# Mutating a minibinder against a CdiA-CT RNase A domain protein

The target was a bacterial CdiA-CT RNase A domain-containing protein.

Target sequence: MLTRSATYPDRETAQWATQAVVSQNEQLVHRWLTRADRERLTIEAHWPSRAEPVGQVLPQATMLAGHPPVDVRAARVVLKRAPDSALGFTVHATFPILP

Starting binder: MVELEFVDPTERSLSRRDERLLRRYLRRWAKPIGGIEFTIKRRGGKITITATNKKSGGTSYKVTVALVPVDAEDEDDDDDIAFGFFLEPA

Here is the predicted structure of the unmutated complex.
């Protein structure tokens, strides 16, 4: 069921946030890459003091109430194993989140 | 360095209910942008979303869409799903 939608304002912000999430979780990502473990890894990061929001989220209840999307300062990234890639993974999904 | 490569995540099918919700989400996002019209096309259980400018000569947009489990683990495919997107001039 589609419980929310989210968007970055542009590709540059999407790139920055995605890189930041991966960088801030590098030890977890490294452990995940070196273990026989789940196919996908979900990681997140929060920037509560960032001057600009990284994106917006529209939860279902907010949408149905006719209220505007909410500015957010956090993002979630889903990585997928890619043994043939230089990093050992690709970005399966990336989106802003509510804390 | 992570290079962001957007892959079409159309591997998920949407129910007719979820398609109706998606249309509502898109209308809500299109309102602040102004002049943007989203078109949703269903083919064989897969969906395609395009965005166009309603003005004469309409600018096409590349729409990147992700339908992903909200949970950290992949076992909950029947759980809550987030819809994510952003627009780029084509």

Every structure and binding outcome described here was computed rather than measured.

## Phe6 to Trp and Asp80 to Glu

Both positions lay in binder loops, with Phe6 against target Thr94 and Asp80 against target Thr3. The prediction was essentially unchanged, and the starting design remained the current lead. Trp6 additionally reached target Ala14, while Glu80 kept the same charge and partner.

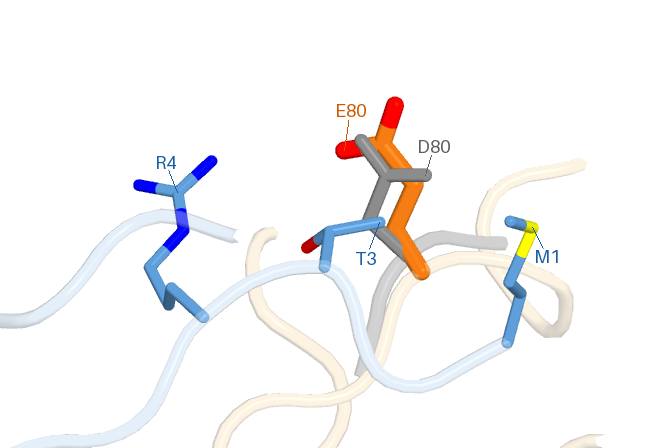
Asp80 to Glu near target Met1, Thr3 and Arg4, with the old side chain gray, the new one orange and target residues blue. These views use one predicted model apiece and draw its polar contacts as dashes; a bond that most other predictions lack is treated as absent in the text.

## Glu3 to Lys and Tyr25 to His

The binder's loop residue Glu3 grazed target Gln15. Its helix residue Tyr25 hydrogen-bonded to the target backbone from Leu2 to Arg4 and rested against target Leu58 and Met63, among others.

The mutant came out ahead in the prediction and became the current lead. His25 traded those backbone bonds for one to target Ser5, and binder Leu21 reached target Gln60. Lys3 stayed peripheral, so the smaller ring was the likelier contributor, although neither mutation was tested alone.

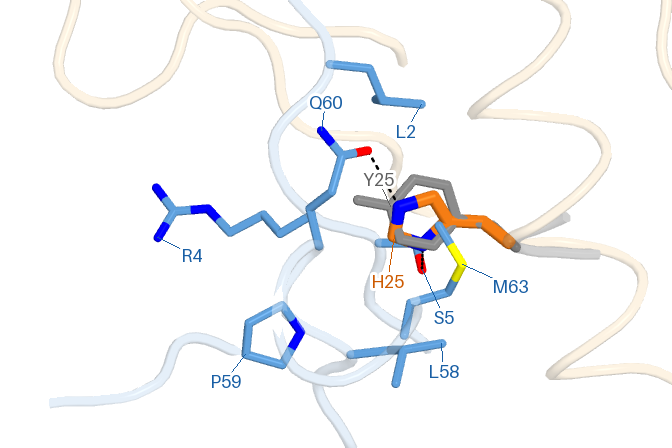
Tyr25 to His among target Leu2, Arg4, Ser5, Leu58, Gln60 and Met63.

## Val2 to Glu, Leu4 to Glu, Phe85 to Tyr and Glu88 to Leu

The binder's Val2 and Leu4 covered a target patch including Thr18, Val22, Phe89 and Val91. On its fourth strand, Phe85 paired with the backbone of target Ala6 and Tyr8, and Glu88 formed a salt bridge with target Arg11.

The predicted loss was large, and the mutant was dropped. It could not be placed reliably, leaving its contacts unknown. Putting carboxylates on a largely nonpolar patch while removing a salt bridge was plausibly costly.

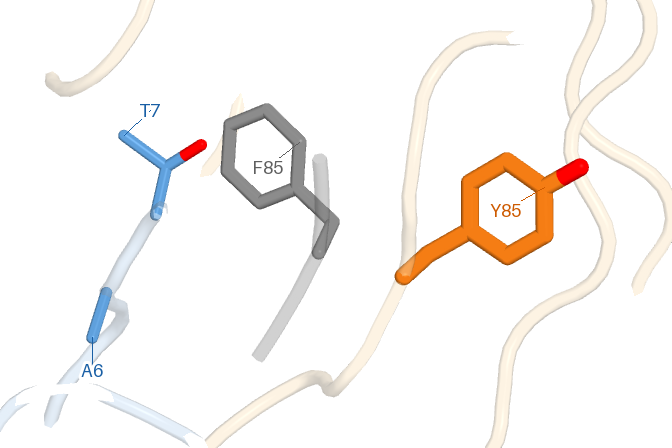
Phe85 to Tyr, overlaid on the earlier design's pose, beside target Ala6 and Thr7.

## Arg24 to Thr, His25 to Tyr, Glu73 to Leu and Phe86 to Leu

In the binder, Arg24 and His25 touched target Met63, loop residue Glu73 brushed target Arg38, and strand residue Phe86 lay against target Tyr8, Arg11 and Ala14.

The modelled interface deteriorated, so the current lead stayed. Tyr25 regained its backbone bonds but lacked the bond to target Ser5, and Leu86 touched only target Asp10 and Arg11. Either change may have hurt, and extra hydrogen bonds did not ensure a gain.

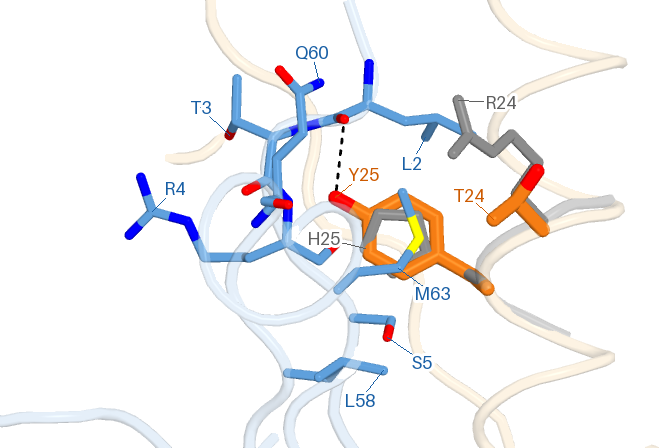
His25 to Tyr and Arg24 to Thr near target Leu2, Arg4, Ser5, Gln60 and Met63.

## Leu4 to Phe, Pro9 to Asn, Trp29 to Phe and Phe83 to Leu

Binder Leu4 touched target Ala14, Gln15, Thr18 and Val91, while Pro9 had no lasting partner. Helix residue Trp29 covered a surface including target Thr7, Leu58 and Pro69, and Phe83 paired with the target's first strand.

This set gave a predicted gain and was carried forward. Phe4 reached target Val22, Leu87 and Phe89, and Asn9 hydrogen-bonded to target His92. Phe29 kept much of the old packing, and Leu83 preserved the strand pairing. Better hydrophobic coverage or the new hydrogen bond could explain the result.

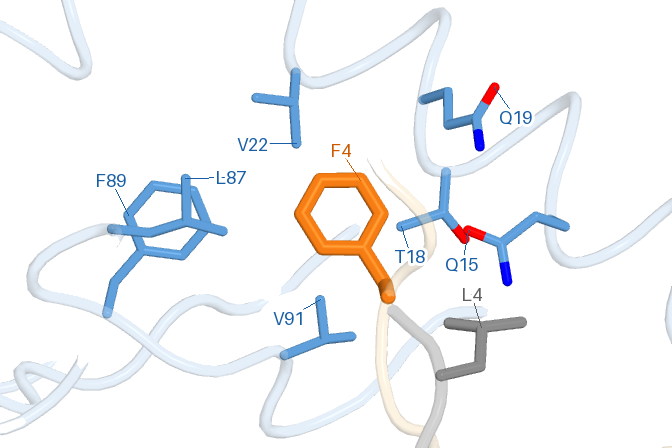
Leu4 to Phe among target Thr18, Val22, Leu87, Phe89 and Val91.

## Val2 to Pro and Asp80 to Asn

The binder's Val2 now made only a backbone hydrogen bond to target Gln19, and Asp80 leaned on target Thr3. The modelled interaction got stronger, and both mutations were kept. Pro2 retained its bond and met target Leu87, while Asn80 hydrogen-bonded to target Thr3. Proline may also have stiffened the loop.

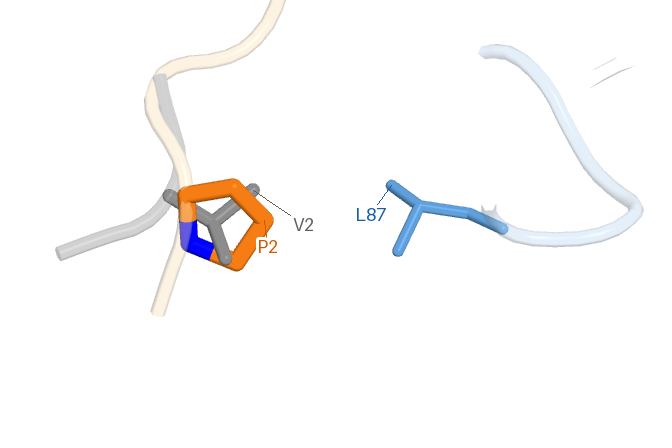
Val2 to Pro beside target Leu87.

## Glu73 to Asp

Binder Glu73 had by now formed a salt bridge with target Arg38. Shortening it left the prediction about level, and Glu was retained. Asp73 made the same bridge, suggesting that the loop accommodated either length.

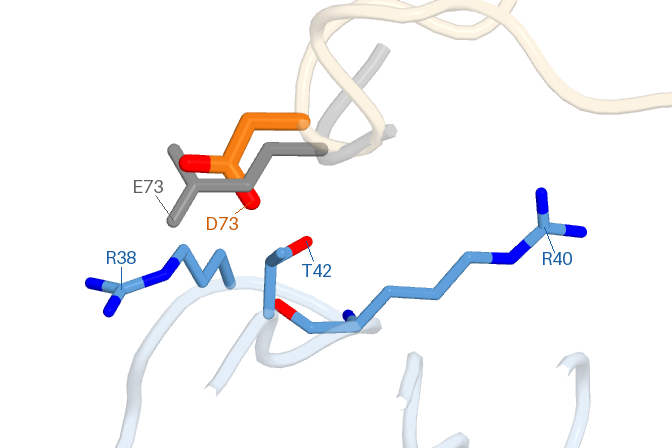
Glu73 to Asp near target Arg38, Arg40 and Thr42.

## Ala82 to Ile

On the current lead's fourth strand, Ala82 touched only target Arg4. The modelled interface improved, and this mutant took over. Ile82 contacted both target Arg4 and Phe95. Here the gain belonged to a single mutation, probably because isoleucine suits strands and supplies more nonpolar surface beside the aromatic ring.

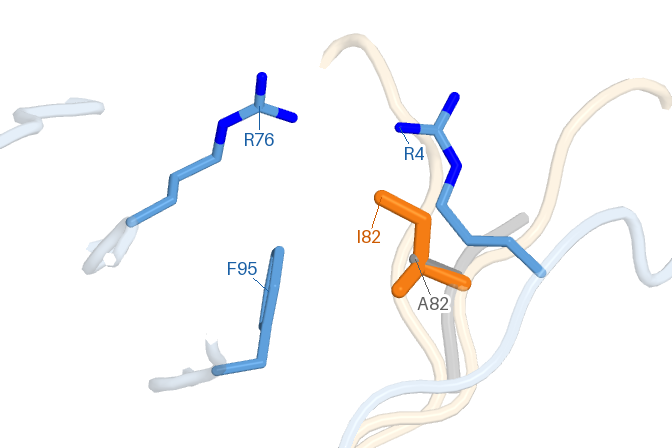
Ala82 to Ile near target Arg4, Arg76 and Phe95.

## Pro32 to Val, Thr59 to Ile, Val65 to Ala and Ile81 to Leu

Of these binder residues, only Ile81 engaged the target consistently, pairing with the backbone of its Met1 and Thr3 and touching its Met1 and Leu2.

The combination came out ahead in the prediction and became the current lead. Val32 reached target Pro69, Leu81 kept the pairing, and the other two, on the third strand, stayed out of contact. Removing a helical proline may have helped alongside the added packing.

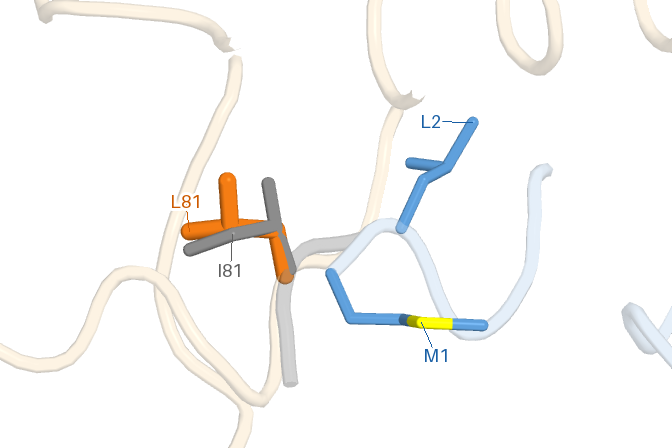
Ile81 to Leu beside target Met1 and Leu2.

## Phe6 to Asp, Val70 to Ala, Phe86 to Gln and Glu88 to Gln

Binder Phe6 now sat among target Ala14, Gln15, Thr18, Val91 and Thr94, while loop residue Val70 made only glancing contacts. Phe86 and Glu88 both engaged target Arg11.

A predicted loss followed, and nothing was kept. Asp6 scarcely reached the target, Gln86 retained only target Tyr8, and neutral Gln88 lost the salt bridge. These losses probably outweighed Ala70's new backbone bond to target Arg76.

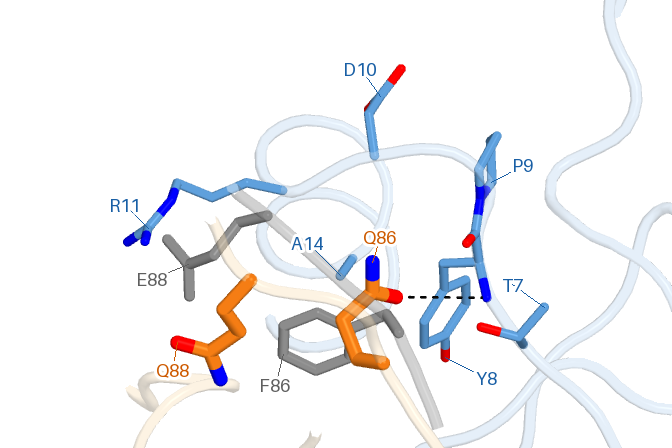
Phe86 to Gln and Glu88 to Gln near target Tyr8, Arg11 and Ala14.

## Phe4 to Trp, Glu5 to Asp, Ala66 to Asn and Leu67 to Gln

Binder Phe4 occupied the patch around target Val22, and Glu5 skimmed target Val91. On the third strand, Ala66 touched target Ala93 and Leu67 grazed target Leu2.

The mutant fell far behind in the prediction and was discarded. Yet Trp4 kept the patch, and both it and Asn66 added hydrogen bonds. Binder Met1 lost its hold on the target helix, but the contacts did not explain so large a decline.

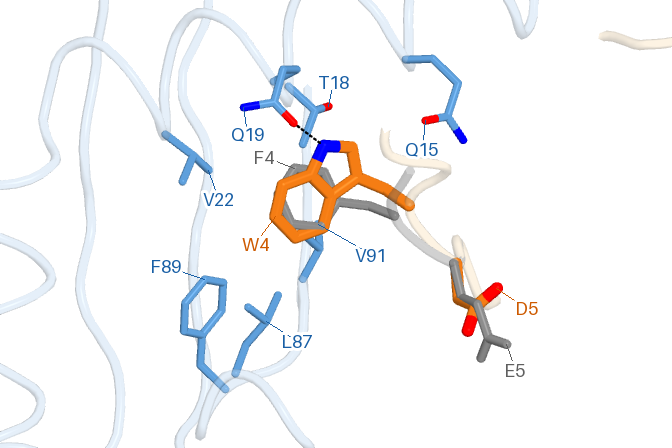
Phe4 to Trp and Glu5 to Asp near target Gln19, Val22, Phe89 and Val91.

## Phe4 to Met, Arg17 to Glu, Leu83 to Phe and Glu88 to Ile

Binder Phe4's partners included target Phe89, and helix residue Arg17 touched target Met1. Leu83 lay on target Ser5, and Glu88 bridged to target Arg11.

The modelled interaction got weaker, leaving the current lead in place. Met4 missed target Phe89, Glu17 disengaged, and Ile88 could not form the salt bridge. Since Phe83 kept the same contacts, those three seemed the likelier causes.

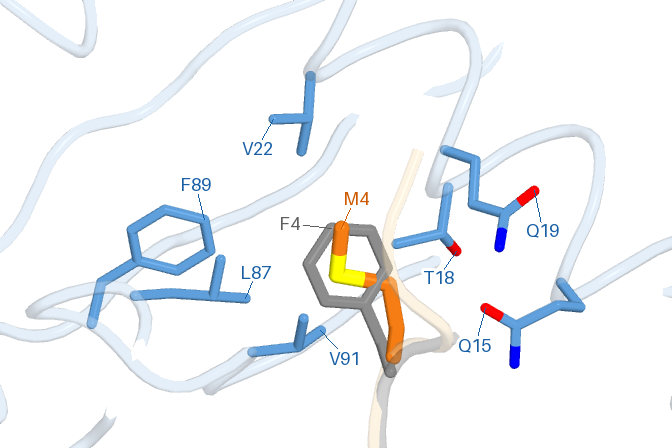
Phe4 to Met among target Thr18, Val22, Leu87, Phe89 and Val91.

## Leu21 to Val

From the binder helix, Leu21 touched target Leu2 and Gln60. The prediction hardly moved, and Leu stayed. Val21 reached only target Leu2, suggesting that the other contact was dispensable.

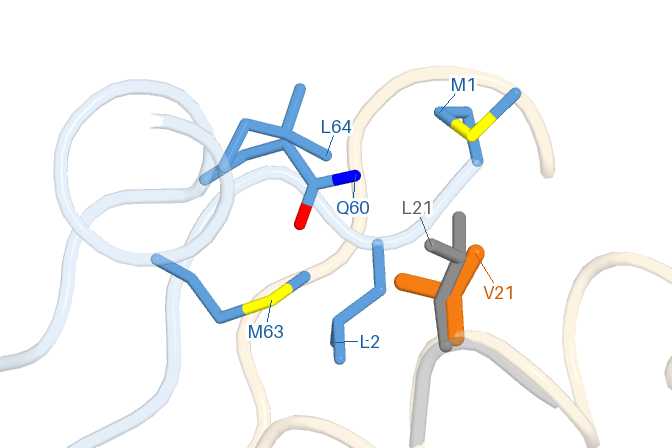
Leu21 to Val near target Met1, Leu2, Gln60 and Met63.

## Phe29 to Ser and Phe86 to Met

Binder Phe29 spanned target Ser5, Thr7, Leu58 and Pro69, while Phe86 covered target Tyr8, Arg11 and Ala14. With both replaced, the modelled interface deteriorated, and the pair was dropped. Ser29 had no stable partner, and Met86 retained only target Ala14. Broad aromatic rings apparently covered these surfaces better.

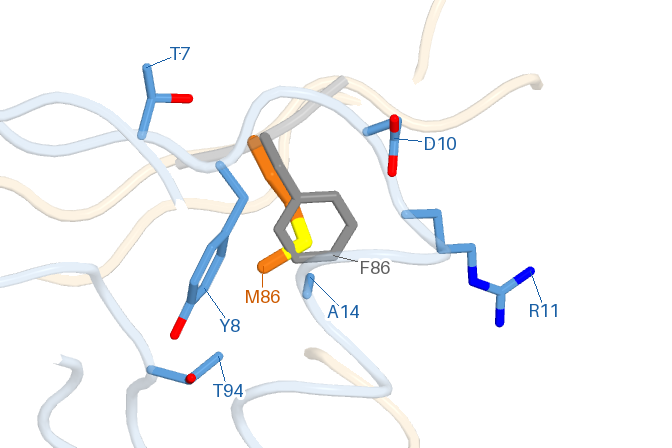
Phe86 to Met near target Tyr8, Arg11, Ala14 and Thr94.

## Glu5 to Met, His25 to Lys, Phe29 to Tyr and Phe86 to Leu

Binder His25 hydrogen-bonded to target Ser5 and Gln60 and shared target Leu58 with Phe29. Glu5 was peripheral, and Phe86 lay against target Tyr8, Arg11 and Ala14.

The result was a large predicted loss, and the current lead stood. No trustworthy arrangement of the complex emerged. Placing lysine near target Arg4 or removing the Phe86 ring might have contributed.

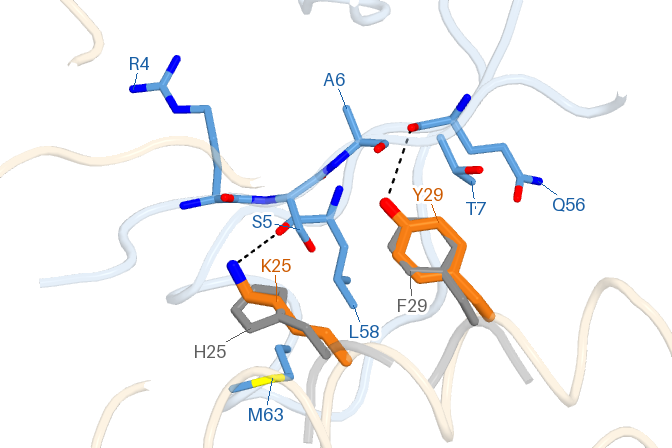
His25 to Lys and Phe29 to Tyr near target Arg4, Ser5, Thr7, Leu58 and Met63.

## Leu21 to Val, Leu22 to Phe, Leu81 to Phe and Phe85 to Leu

All three binder leucines clustered on target Leu2, and Phe85 rested on target Ala6 and Thr7.

The modelled interaction got much weaker, and the mutant was set aside. Strand pairing survived, but Phe81 shifted from target Leu2 to Met1, Leu85 lost its packing against target Ala6, and binder Asp18 lost its bonds to the target backbone. Because Val21 alone had been neutral, crowding by the two new rings was one plausible cause.

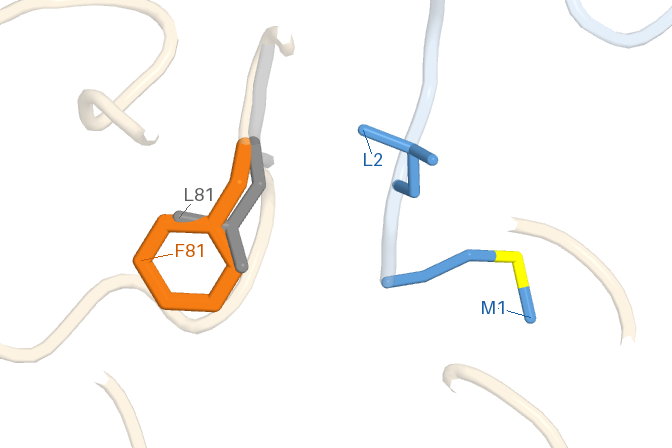
Leu81 to Phe beside target Met1 and Leu2.

## The resulting design

The best design was the lead formed by Pro32 to Val, Thr59 to Ile, Val65 to Ala and Ile81 to Leu. It also inherited Pro2, Lys3, Phe4, Asn9, His25, Phe29, Asn80, Ile82 and Leu83. It came out far ahead of the start in the prediction, with a confidently modelled interface.

Final binder: MPKFEFVDNTERSLSRRDERLLRRHLRRFAKVIGGIEFTIKRRGGKITITATNKKSGGISYKVTAALVPVDAEDEDDDDNLILGFFLEPA

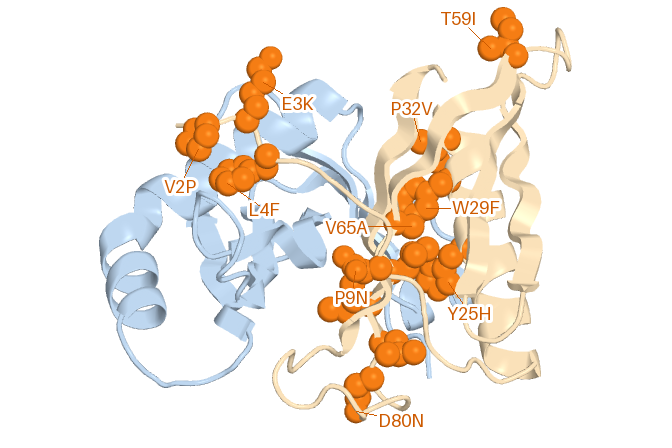
The final complex, with the target pale blue, the binder pale orange and side chains that differ from the start as orange spheres.

## What this target wants from a binder

The predictions favored a binder strand paired with the target's N-terminal backbone through Leu81, Leu83 and Phe85. The clearest evidence supported a branched nonpolar residue at binder position 82, facing target Phe95.

The other preferences were less certain because mutations came in groups. The models favored Phe at binder positions 4 and 6 against the target's helix and Val91, at 29 against target Leu58 and Pro69, and at 86 against target Tyr8 and Ala14. They also favored a compact, hydrogen-bonding His25 near target Ser5 and an acidic Glu88 opposite target Arg11.

The predictions argued against acids at binder positions 4 and 6, losing the rings at 29 and 86, neutralizing position 88, and crowding target Leu2 with aromatics. Extra size or extra hydrogen bonds did not reliably bring a predicted gain.